Engineer: The target is the bacterial UPF0102 protein A2Z21_08125: MGKSLERGKRGEKQAADFLRGHGYQIIEENYRWRGGEIDLIARDGDFLVFVEVKARSSEAFGLPEEFVNAAKQHKLIRTAQRYLLQHPTELNVRFDVVALSGGTARLHQNAFSLEG

The starting antibody Fv, with chains H: and L: each numbered sequentially, is: VH: EVKLHQSGAELVNPGASVKISCKAPGYIFSRYYIEWVKQRPGHGLEWIGEIDPRNGKTNYNEKFKDKATFTADTSSNTAYMQLSSLTSDDSAVYYCAKGSLDYWGQGTTVTVSS VL: DIELTQSPSSMYASLGERVTITCKASQDINGFLNWFQQKPGKSPKTLIYHAAVLQDGVPSRFSGSGSGQDYSLIISSLEFEDMGIYYCLQILAVPATFGGGTKLELK

Predicted structure:
Amino acid sequence: MGKSLERGKRGEKQAADFLRGHGYQIIEENYRWRGGEIDLIARDGDFLVFVEVKARSSEAFGLPEEFVNAAKQHKLIRTAQRYLLQHPTELNVRFDVVALSGGTARLHQNAFSLEG
Amino acid sequence: EVKLHQSGAELVNPGASVKISCKAPGYIFSRYYIEWVKQRPGHGLEWIGEIDPRNGKTNYNEKFKDKATFTADTSSNTAYMQLSSLTSDDSAVYYCAKGSLDYWGQGTTVTVSS
Amino acid sequence: DIELTQSPSSMYASLGERVTITCKASQDINGFLNWFQQKPGKSPKTLIYHAAVLQDGVPSRFSGSGSGQDYSLIISSLEFEDMGIYYCLQILAVPATFGGGTKLELK
Repeated sequence: MGKSLERGKRGEKQAADFLRGHGYQIIEENYRWRGGEIDLIARDGDFLVFVEVKARSSEAFGLPEEFVNAAKQHKLIRTAQRYLLQHPTELNVRFDVVALSGGTARLHQNAFSLEG
Repeated sequence: EVKLHQSGAELVNPGASVKISCKAPGYIFSRYYIEWVKQRPGHGLEWIGEIDPRNGKTNYNEKFKDKATFTADTSSNTAYMQLSSLTSDDSAVYYCAKGSLDYWGQGTTVTVSS
Repeated sequence: DIELTQSPSSMYASLGERVTITCKASQDINGFLNWFQQKPGKSPKTLIYHAAVLQDGVPSRFSGSGSGQDYSLIISSLEFEDMGIYYCLQILAVPATFGGGTKLELK
């Protein structure tokens, strides 16, 4: 029955809708390759944004970068770098987190960076 | 613990087919690609291709596109590679590997008799 | 296809010696290079991924460096268990490709 897969897809759709409501343009969903994955890729003004979606029903909102540990950050950064080689851009790059809990969402813009 | 377990050695006749299994417990199988690699003495290592178990998407090295066929079964956490129309050039050790080739199976020796 | 050229193809080194193995790519691979070790009759064991990140369980005497087309694997102080063949591998492109290997033997 793939219940956790369906929850993941619904959470990513919810996050995409939430981001659209904040003026983001969704460019790509579920970018995957042998080296990793990115949940959402979007444009926010002059930024190309790589988005991690954390769909946690019991987790507290507003937690800082600990929702994305260092190992996960490294994989996201490397996957974003591969995307950028395939899709050159003049936009600045940013990494955001969307945290979902219950029926609510919280946006953490610029949650981590290439330098820290 | 990530441990990829491949099926045992195969001794086969020319023209036959063989199907190698790669059971991959110890991580979320559908989250990572499975990579396939050929190793022969004197020819080094060659990447055969990959499969995304989540959706069945494959990428084949052009050299092997008419030789190898990949499948994956998420219910058993097992990936498969079928090699067809075997010749002596297909005699090799074949490996599966997880994701970015960071964890490797123990290898499966295929010997094509003459 | 991206070609990887390893140097040297083989070498002898003494215990405690600093060993450097190089890998040159035919084009910029942006740090998407792994190093792995293979001992006779054994499967490959990944040492370094993404040019410089040490794989879990790998001794700290191993390190990697490089960018663009030029990469190095370094063993700071050679130990007996380090004998074997070392390979570089680029994972950026389809197909992924391997270096020709470097056989490391005790002097």

Analyst: All structures and binding effects here are inferred by computation, not measured.

Engineer: The first mutant combines H:Y32→S and L:A96→V. What do they do?

Analyst: H:Y32 grazes target R32 and K75, and L:A96 grazes target R34. The pair is predicted to be advantageous and becomes the reference. Both new residues remain marginal, while H:S30 and H:R31 lose backbone hydrogen bonds to target R32, so the contacts do not explain the gain.

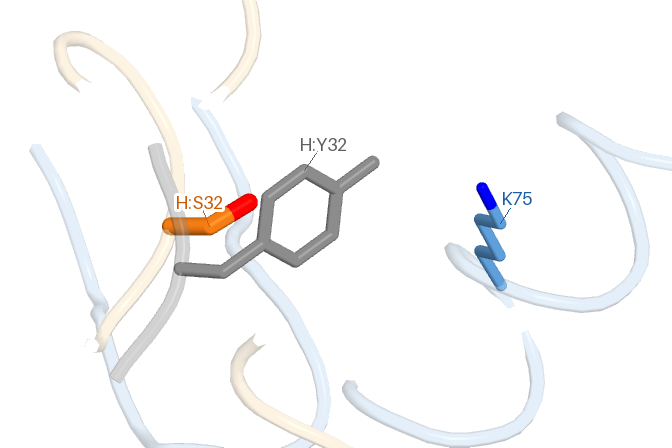
H:Y32→S beside target K75, with the old side chain gray, the new one orange and the target blue. Dashes in these pictures mark polar contacts in a single prediction; the description keeps to bonds found in a majority of the models.

Engineer: What about L:F32→W?

Analyst: This CDR-L1 phenylalanine lies against target W33, R78, Q81 and R82. Predicted affinity falls, so it stays. Tryptophan reaches target G35 but leaves Q81 and R82, and L:H50 loses its hydrogen bond to Q81. The larger ring probably fits less well against the target helix.

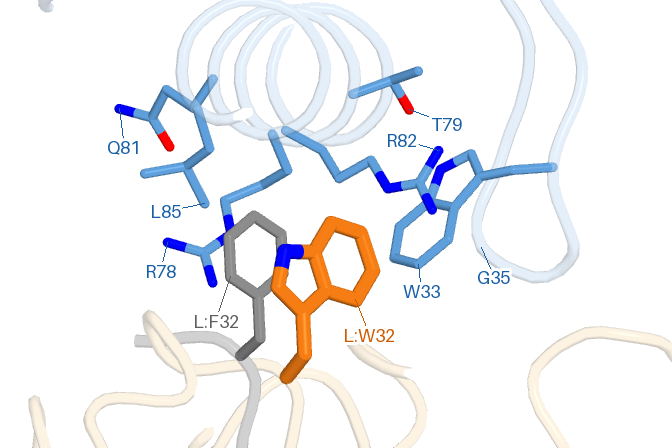
L:F32→W with target W33, G35, R78, Q81 and R82.

Engineer: And H:Y33→D together with H:E35→R?

Analyst: H:Y33 rests on target R32, W33 and R34, while H:E35 only brushes R34. The mutant is a far poorer predicted binder and is dropped. No reliable pose emerges. Losing the ring and adding positive charge near target R34 could both hurt.

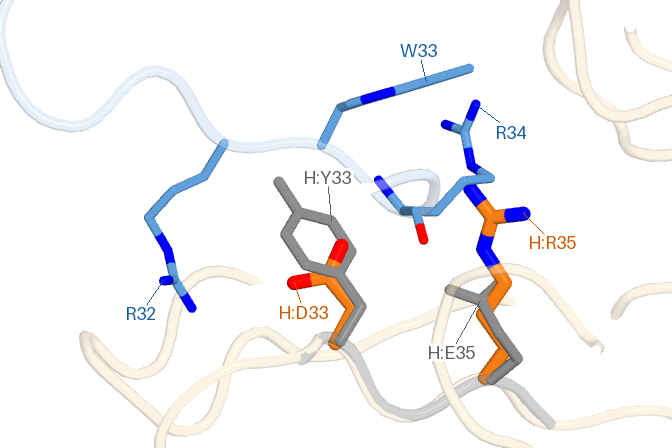
H:Y33→D and H:E35→R laid onto the reference pose, with target R32, W33 and R34.

Engineer: How do H:R31→Y and H:E50→W fare?

Analyst: H:R31 forms salt bridges with target E37 and D39, though it sits near positive K72. H:E50 pairs with target R34. The calculation disfavors the mutant. The new rings contact target E37 and R34 respectively, but cannot pair charges. That may be the cost, despite new salt bridges from H:E35 and H:R54.

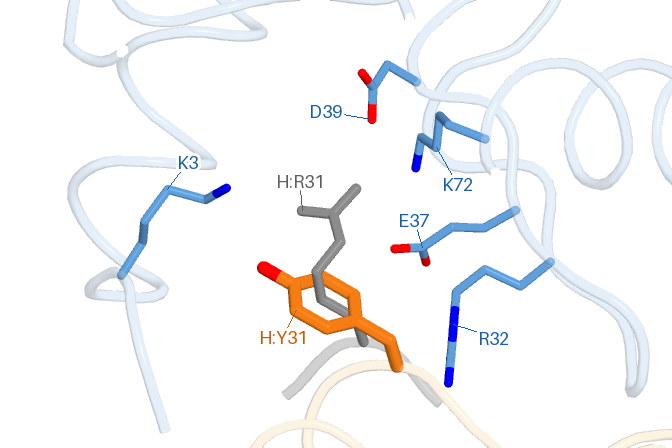
H:R31→Y with target R32, E37, D39 and K72.

Engineer: What happens with H:Y33→Q and H:R54→E?

Analyst: H:Y33 covers target R32 through R34, and H:R54 leans on target L5 and the like-charged R32. Predicted affinity rises, and both mutations enter the reference. H:Q33 hydrogen-bonds to the target R34 backbone. H:E54 forms salt bridges with target K9 and R32 and a hydrogen bond with target N30. Elsewhere, H:D102 gains salt bridges to target K75 and R78. A slimmer residue at H:33 or relieved repulsion may help, but neither mutation can be credited alone.

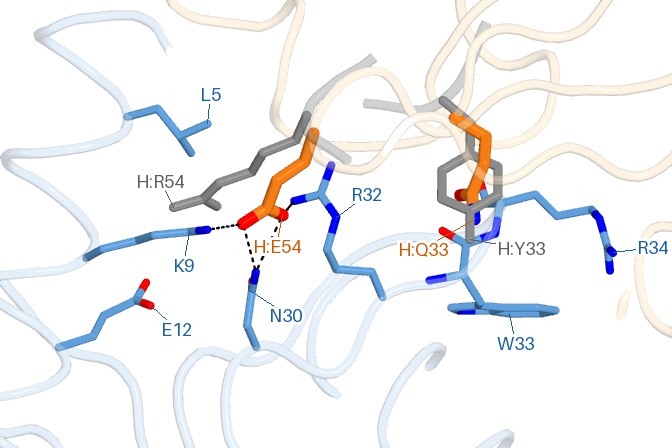
H:R54→E and H:Y33→Q with target L5, K9, N30, R32, W33 and R34.

Engineer: Suppose H:E50→I comes with L:D56→Y.

Analyst: H:E50 holds its salt bridge to target R34, whereas L:D56 hardly reaches target A71. This mutant is far inferior by the score and has no dependable pose. Since both mutants replacing H:E50 do poorly, I suspect the lost charge pair, although neither isolates it.

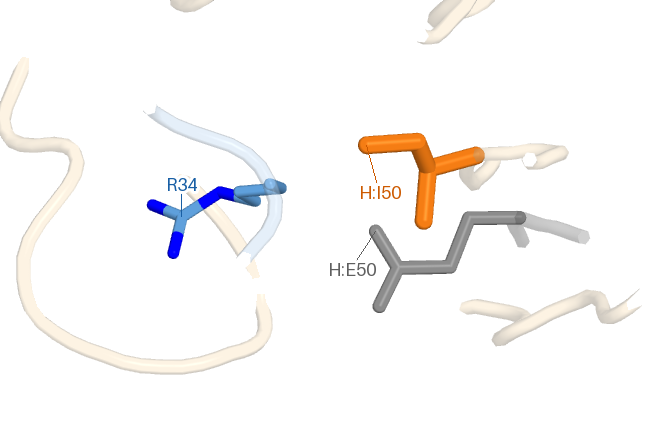
H:E50→I beside target R34.

Engineer: What comes of H:S30→A plus L:Y49→H?

Analyst: H:S30 bonds to target R32 through its backbone, and the framework residue L:Y49 lies against target H74 and K75. The pair is predicted to be damaging. Alanine preserves the backbone bond, but histidine trades the packing for a hydrogen bond to target R78. H:D102 and H:Y103 also let go of target K75, making the light-chain mutation the likelier cause.

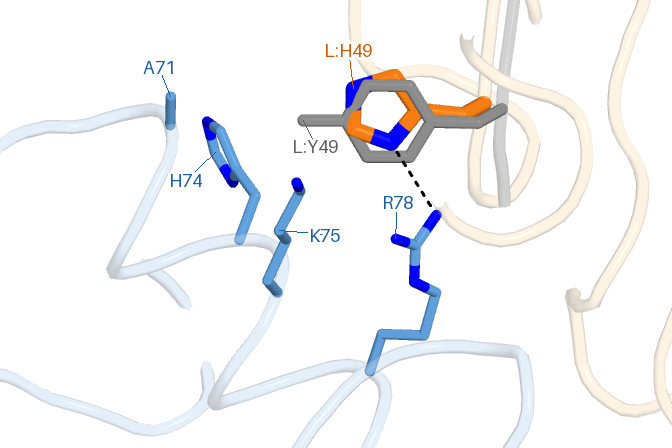
L:Y49→H with target A71, H74, K75 and R78.

Engineer: How about H:R31→H with L:F32→Y?

Analyst: H:R31 pairs with target E37, and L:F32 nestles against target W33, R78, Q81, R82 and L85. The result is a poorer predicted binder. Histidine loses the salt bridge. Tyrosine hydrogen-bonds to the backbone of target R78 and R82 but gives up Q81 and L85. Either loss could outweigh the added bonds.

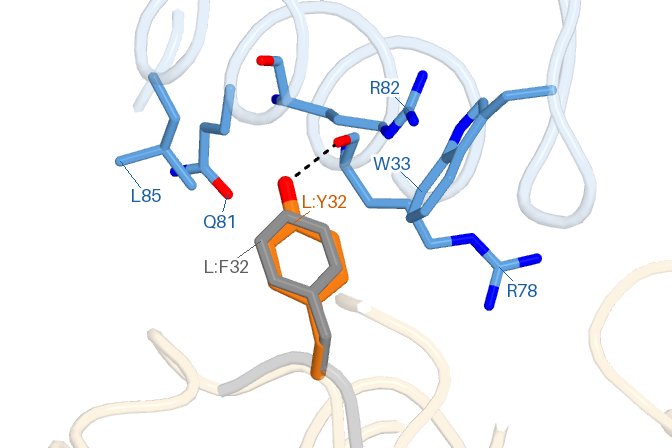
L:F32→Y with target W33, R78, Q81, R82 and L85.

Engineer: What does L:A93→G do?

Analyst: This CDR-L3 alanine has no consistent target contact in the reference. The mutation is predicted to be tolerated, without a gain, so it is not kept. Glycine just skims target R34, suggesting that the methyl group contributes little.

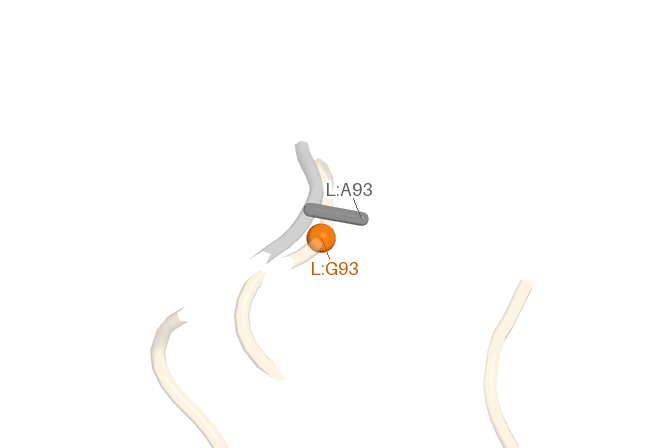
L:A93→G, with no target residue close enough to draw.

Engineer: And H:S100→T alongside L:Y49→E?

Analyst: H:S100 bonds backbone to backbone with target R34, and L:Y49 covers target H74 and K75. Predicted affinity falls. Threonine keeps that bond and touches target G35, while glutamate swaps the packing for a salt bridge to target R78. H:D102 loses its own bridge to that arginine, so the new acid may merely displace an existing partner.

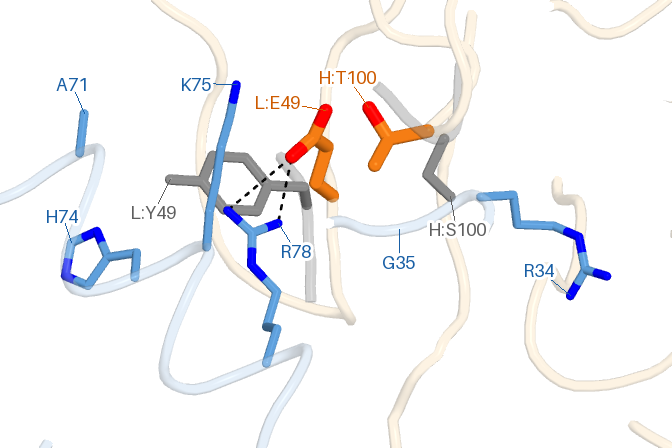
H:S100→T and L:Y49→E with target R34, G35, H74, K75 and R78.

Engineer: What is the effect of H:Q33→L?

Analyst: The glutamine contacts target W33 and R34 and hydrogen-bonds to the latter's backbone. Predicted affinity is about unchanged, and the reference keeps glutamine. Leucine retains the packing without the bond, while H:S100 gains a hydrogen bond to target R78. Fit may matter more than polarity here.

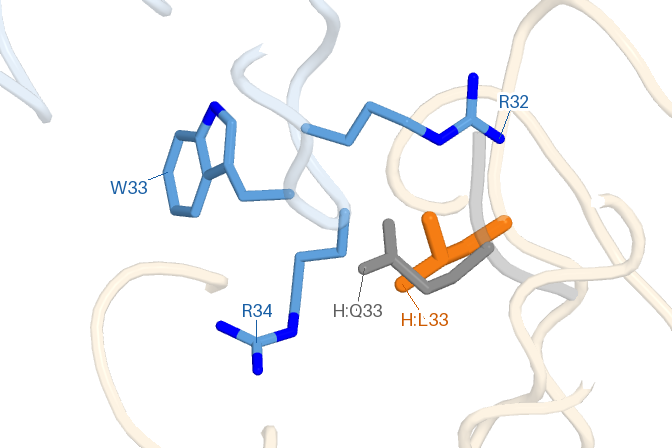
H:Q33→L with target R32, W33 and R34.

Engineer: How does H:D52→Y compare?

Analyst: This CDR-H2 aspartate forms a salt bridge with target R32. The mutant is inferior by the score. Tyrosine instead hydrogen-bonds to the target R34 backbone, H:Q33 slips off target W33, and H:E54 loses its bond to target N30. A compact acid seems to suit this spot better than a bulky ring.

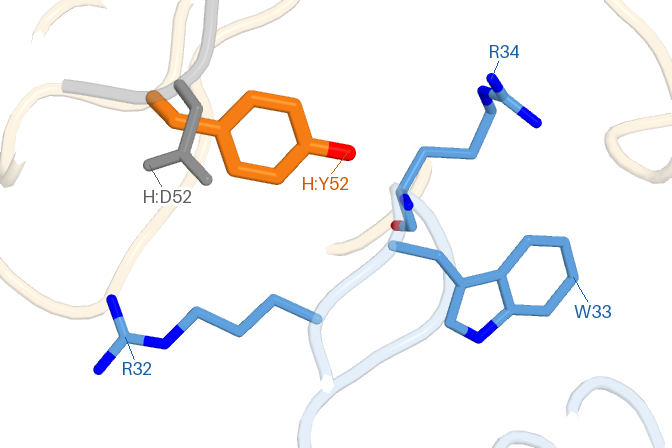
H:D52→Y with target R32, W33 and R34.

Engineer: What about H:R31→Q and H:Q33→E?

Analyst: H:R31 pairs with target E37, and H:Q33 sits on target W33 and R34, bonding to the backbone. The calculation strongly disfavors the pair and yields no trustworthy pose. Glutamine cannot keep the salt bridge, and glutamate may be costly to bury against the target loop, but both explanations are tentative.

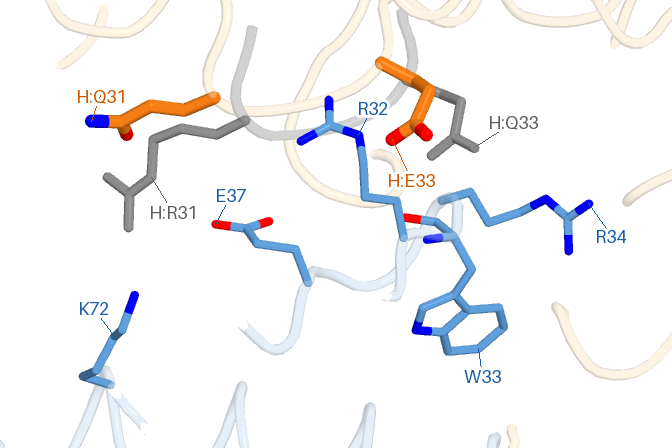
H:R31→Q and H:Q33→E laid onto the reference pose, with target W33, R34, E37 and K72.

Engineer: Consider H:E54→Q with H:S100→Y.

Analyst: H:E54 bridges to target K9 and R32, and H:S100 makes its backbone bond to target R34. Predicted affinity falls sharply. Glutamine keeps the packing and the bond to target N30, but not the salt bridges. Tyrosine presses against target G35, G36, K75 and R78, and both it and H:Q33 lose their hold on R34. Its bulk may dislodge the target loop, though the mutations' effects cannot be separated.

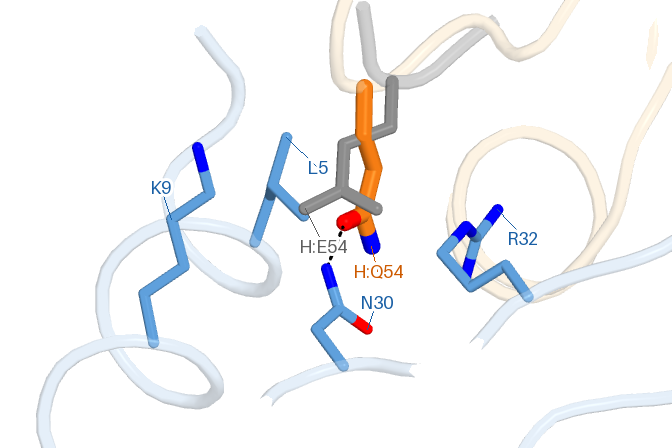
H:E54→Q with target L5, K9, N30 and R32.

Engineer: What if both become lysine in H:R31→K and H:E54→K?

Analyst: H:R31 has its salt bridge to target E37, and H:E54 has those to target K9 and R32. The mutant is about level by the score, so the reference stands. Those bridges vanish, and H:K54 sits near positive target R32. The contacts do not explain this tolerance, which warns against treating these charge pairs as essential.

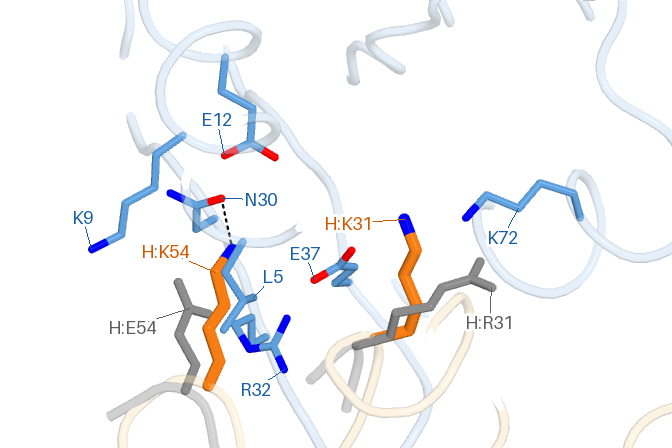
H:E54→K and H:R31→K with target L5, K9, R32, E37 and K72.

Engineer: What happens with H:G99→W?

Analyst: This CDR-H3 glycine makes only glancing contact with target R34 and R78. The mutant is a better predicted binder and becomes the reference. The H:W99 backbone hydrogen-bonds to target R78, and H:S32 gains a bond to the target W33 backbone. The ring shows no clear packing on the target, so it may act by shaping the binder's loop.

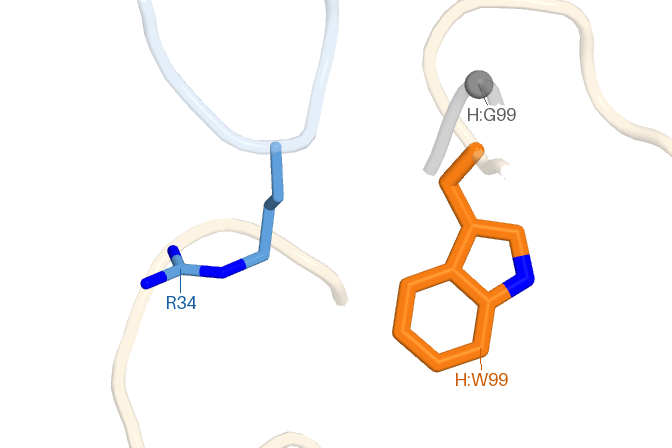
H:G99→W near target R34.

Engineer: And L:Y49→Q?

Analyst: The tyrosine still rests on target H74 and K75. The calculation disfavors the mutation. Glutamine hydrogen-bonds to target R78, which loses its links to H:W99 and H:D102. Histidine and glutamate make a similar trade here, and this single mutation strengthens the inference that the tyrosine's packing is worth more.

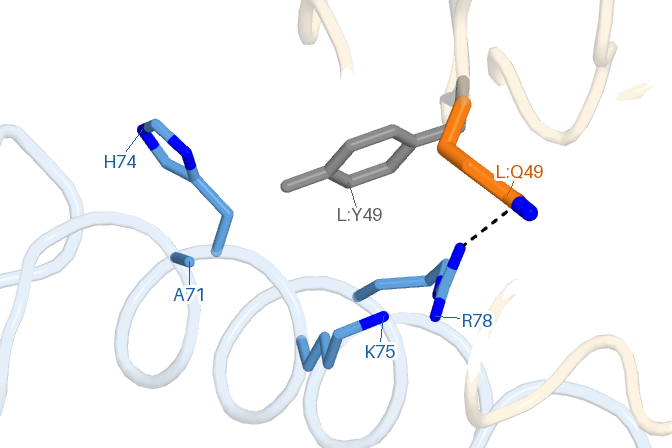
L:Y49→Q with target A71, H74, K75 and R78.

Engineer: Which design is best overall?

Analyst: The one carrying H:Y32→S, H:Y33→Q, H:R54→E, H:G99→W and L:A96→V. It is a far better predicted binder than the start, with a confidently modelled interface. Its sequence is: VH: EVKLHQSGAELVNPGASVKISCKAPGYIFSRSQIEWVKQRPGHGLEWIGEIDPENGKTNYNEKFKDKATFTADTSSNTAYMQLSSLTSDDSAVYYCAKWSLDYWGQGTTVTVSS VL: DIELTQSPSSMYASLGERVTITCKASQDINGFLNWFQQKPGKSPKTLIYHAAVLQDGVPSRFSGSGSGQDYSLIISSLEFEDMGIYYCLQILAVPVTFGGGTKLELK

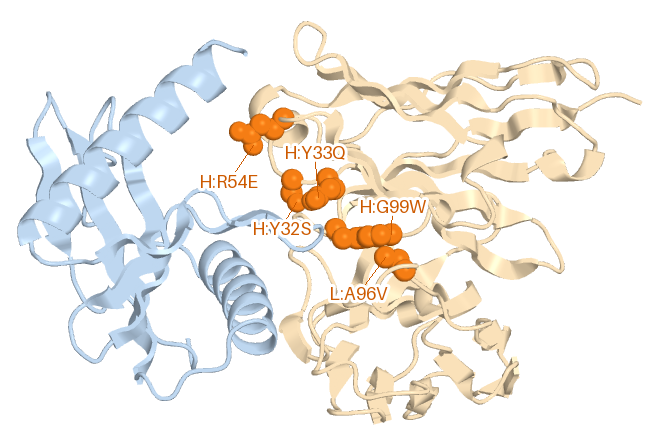
The final complex, with the target pale blue, the binder pale orange and the mutated side chains as orange spheres.

Engineer: What does this target want from a binder?

Analyst: The predictions favor a close hold on target R32, W33 and R34. That means acids at H:50 and H:52 for the arginines, a medium-sized neutral residue such as glutamine or leucine at H:33, and a small residue at H:100 whose backbone meets the target loop. H:R31 and H:E54 add salt bridges, though lysine at both is tolerated.

Along the target helix from H74 to L85, they favor packing by L:F32 and L:Y49, with H:D102 pairing with target K75 and R78. Tryptophan at H:99 is the only gain traced to a single mutation.

They disfavor enlarging L:F32, trading L:Y49 for a polar link to target R78, and removing the acids at H:50 or H:52. Mutants with an acid at H:33 or a bulky ring at H:100 fare very poorly, although each carries a second mutation. Even on this positively charged surface, an added acid appears useful only where it preserves the packing and the existing charge pairs.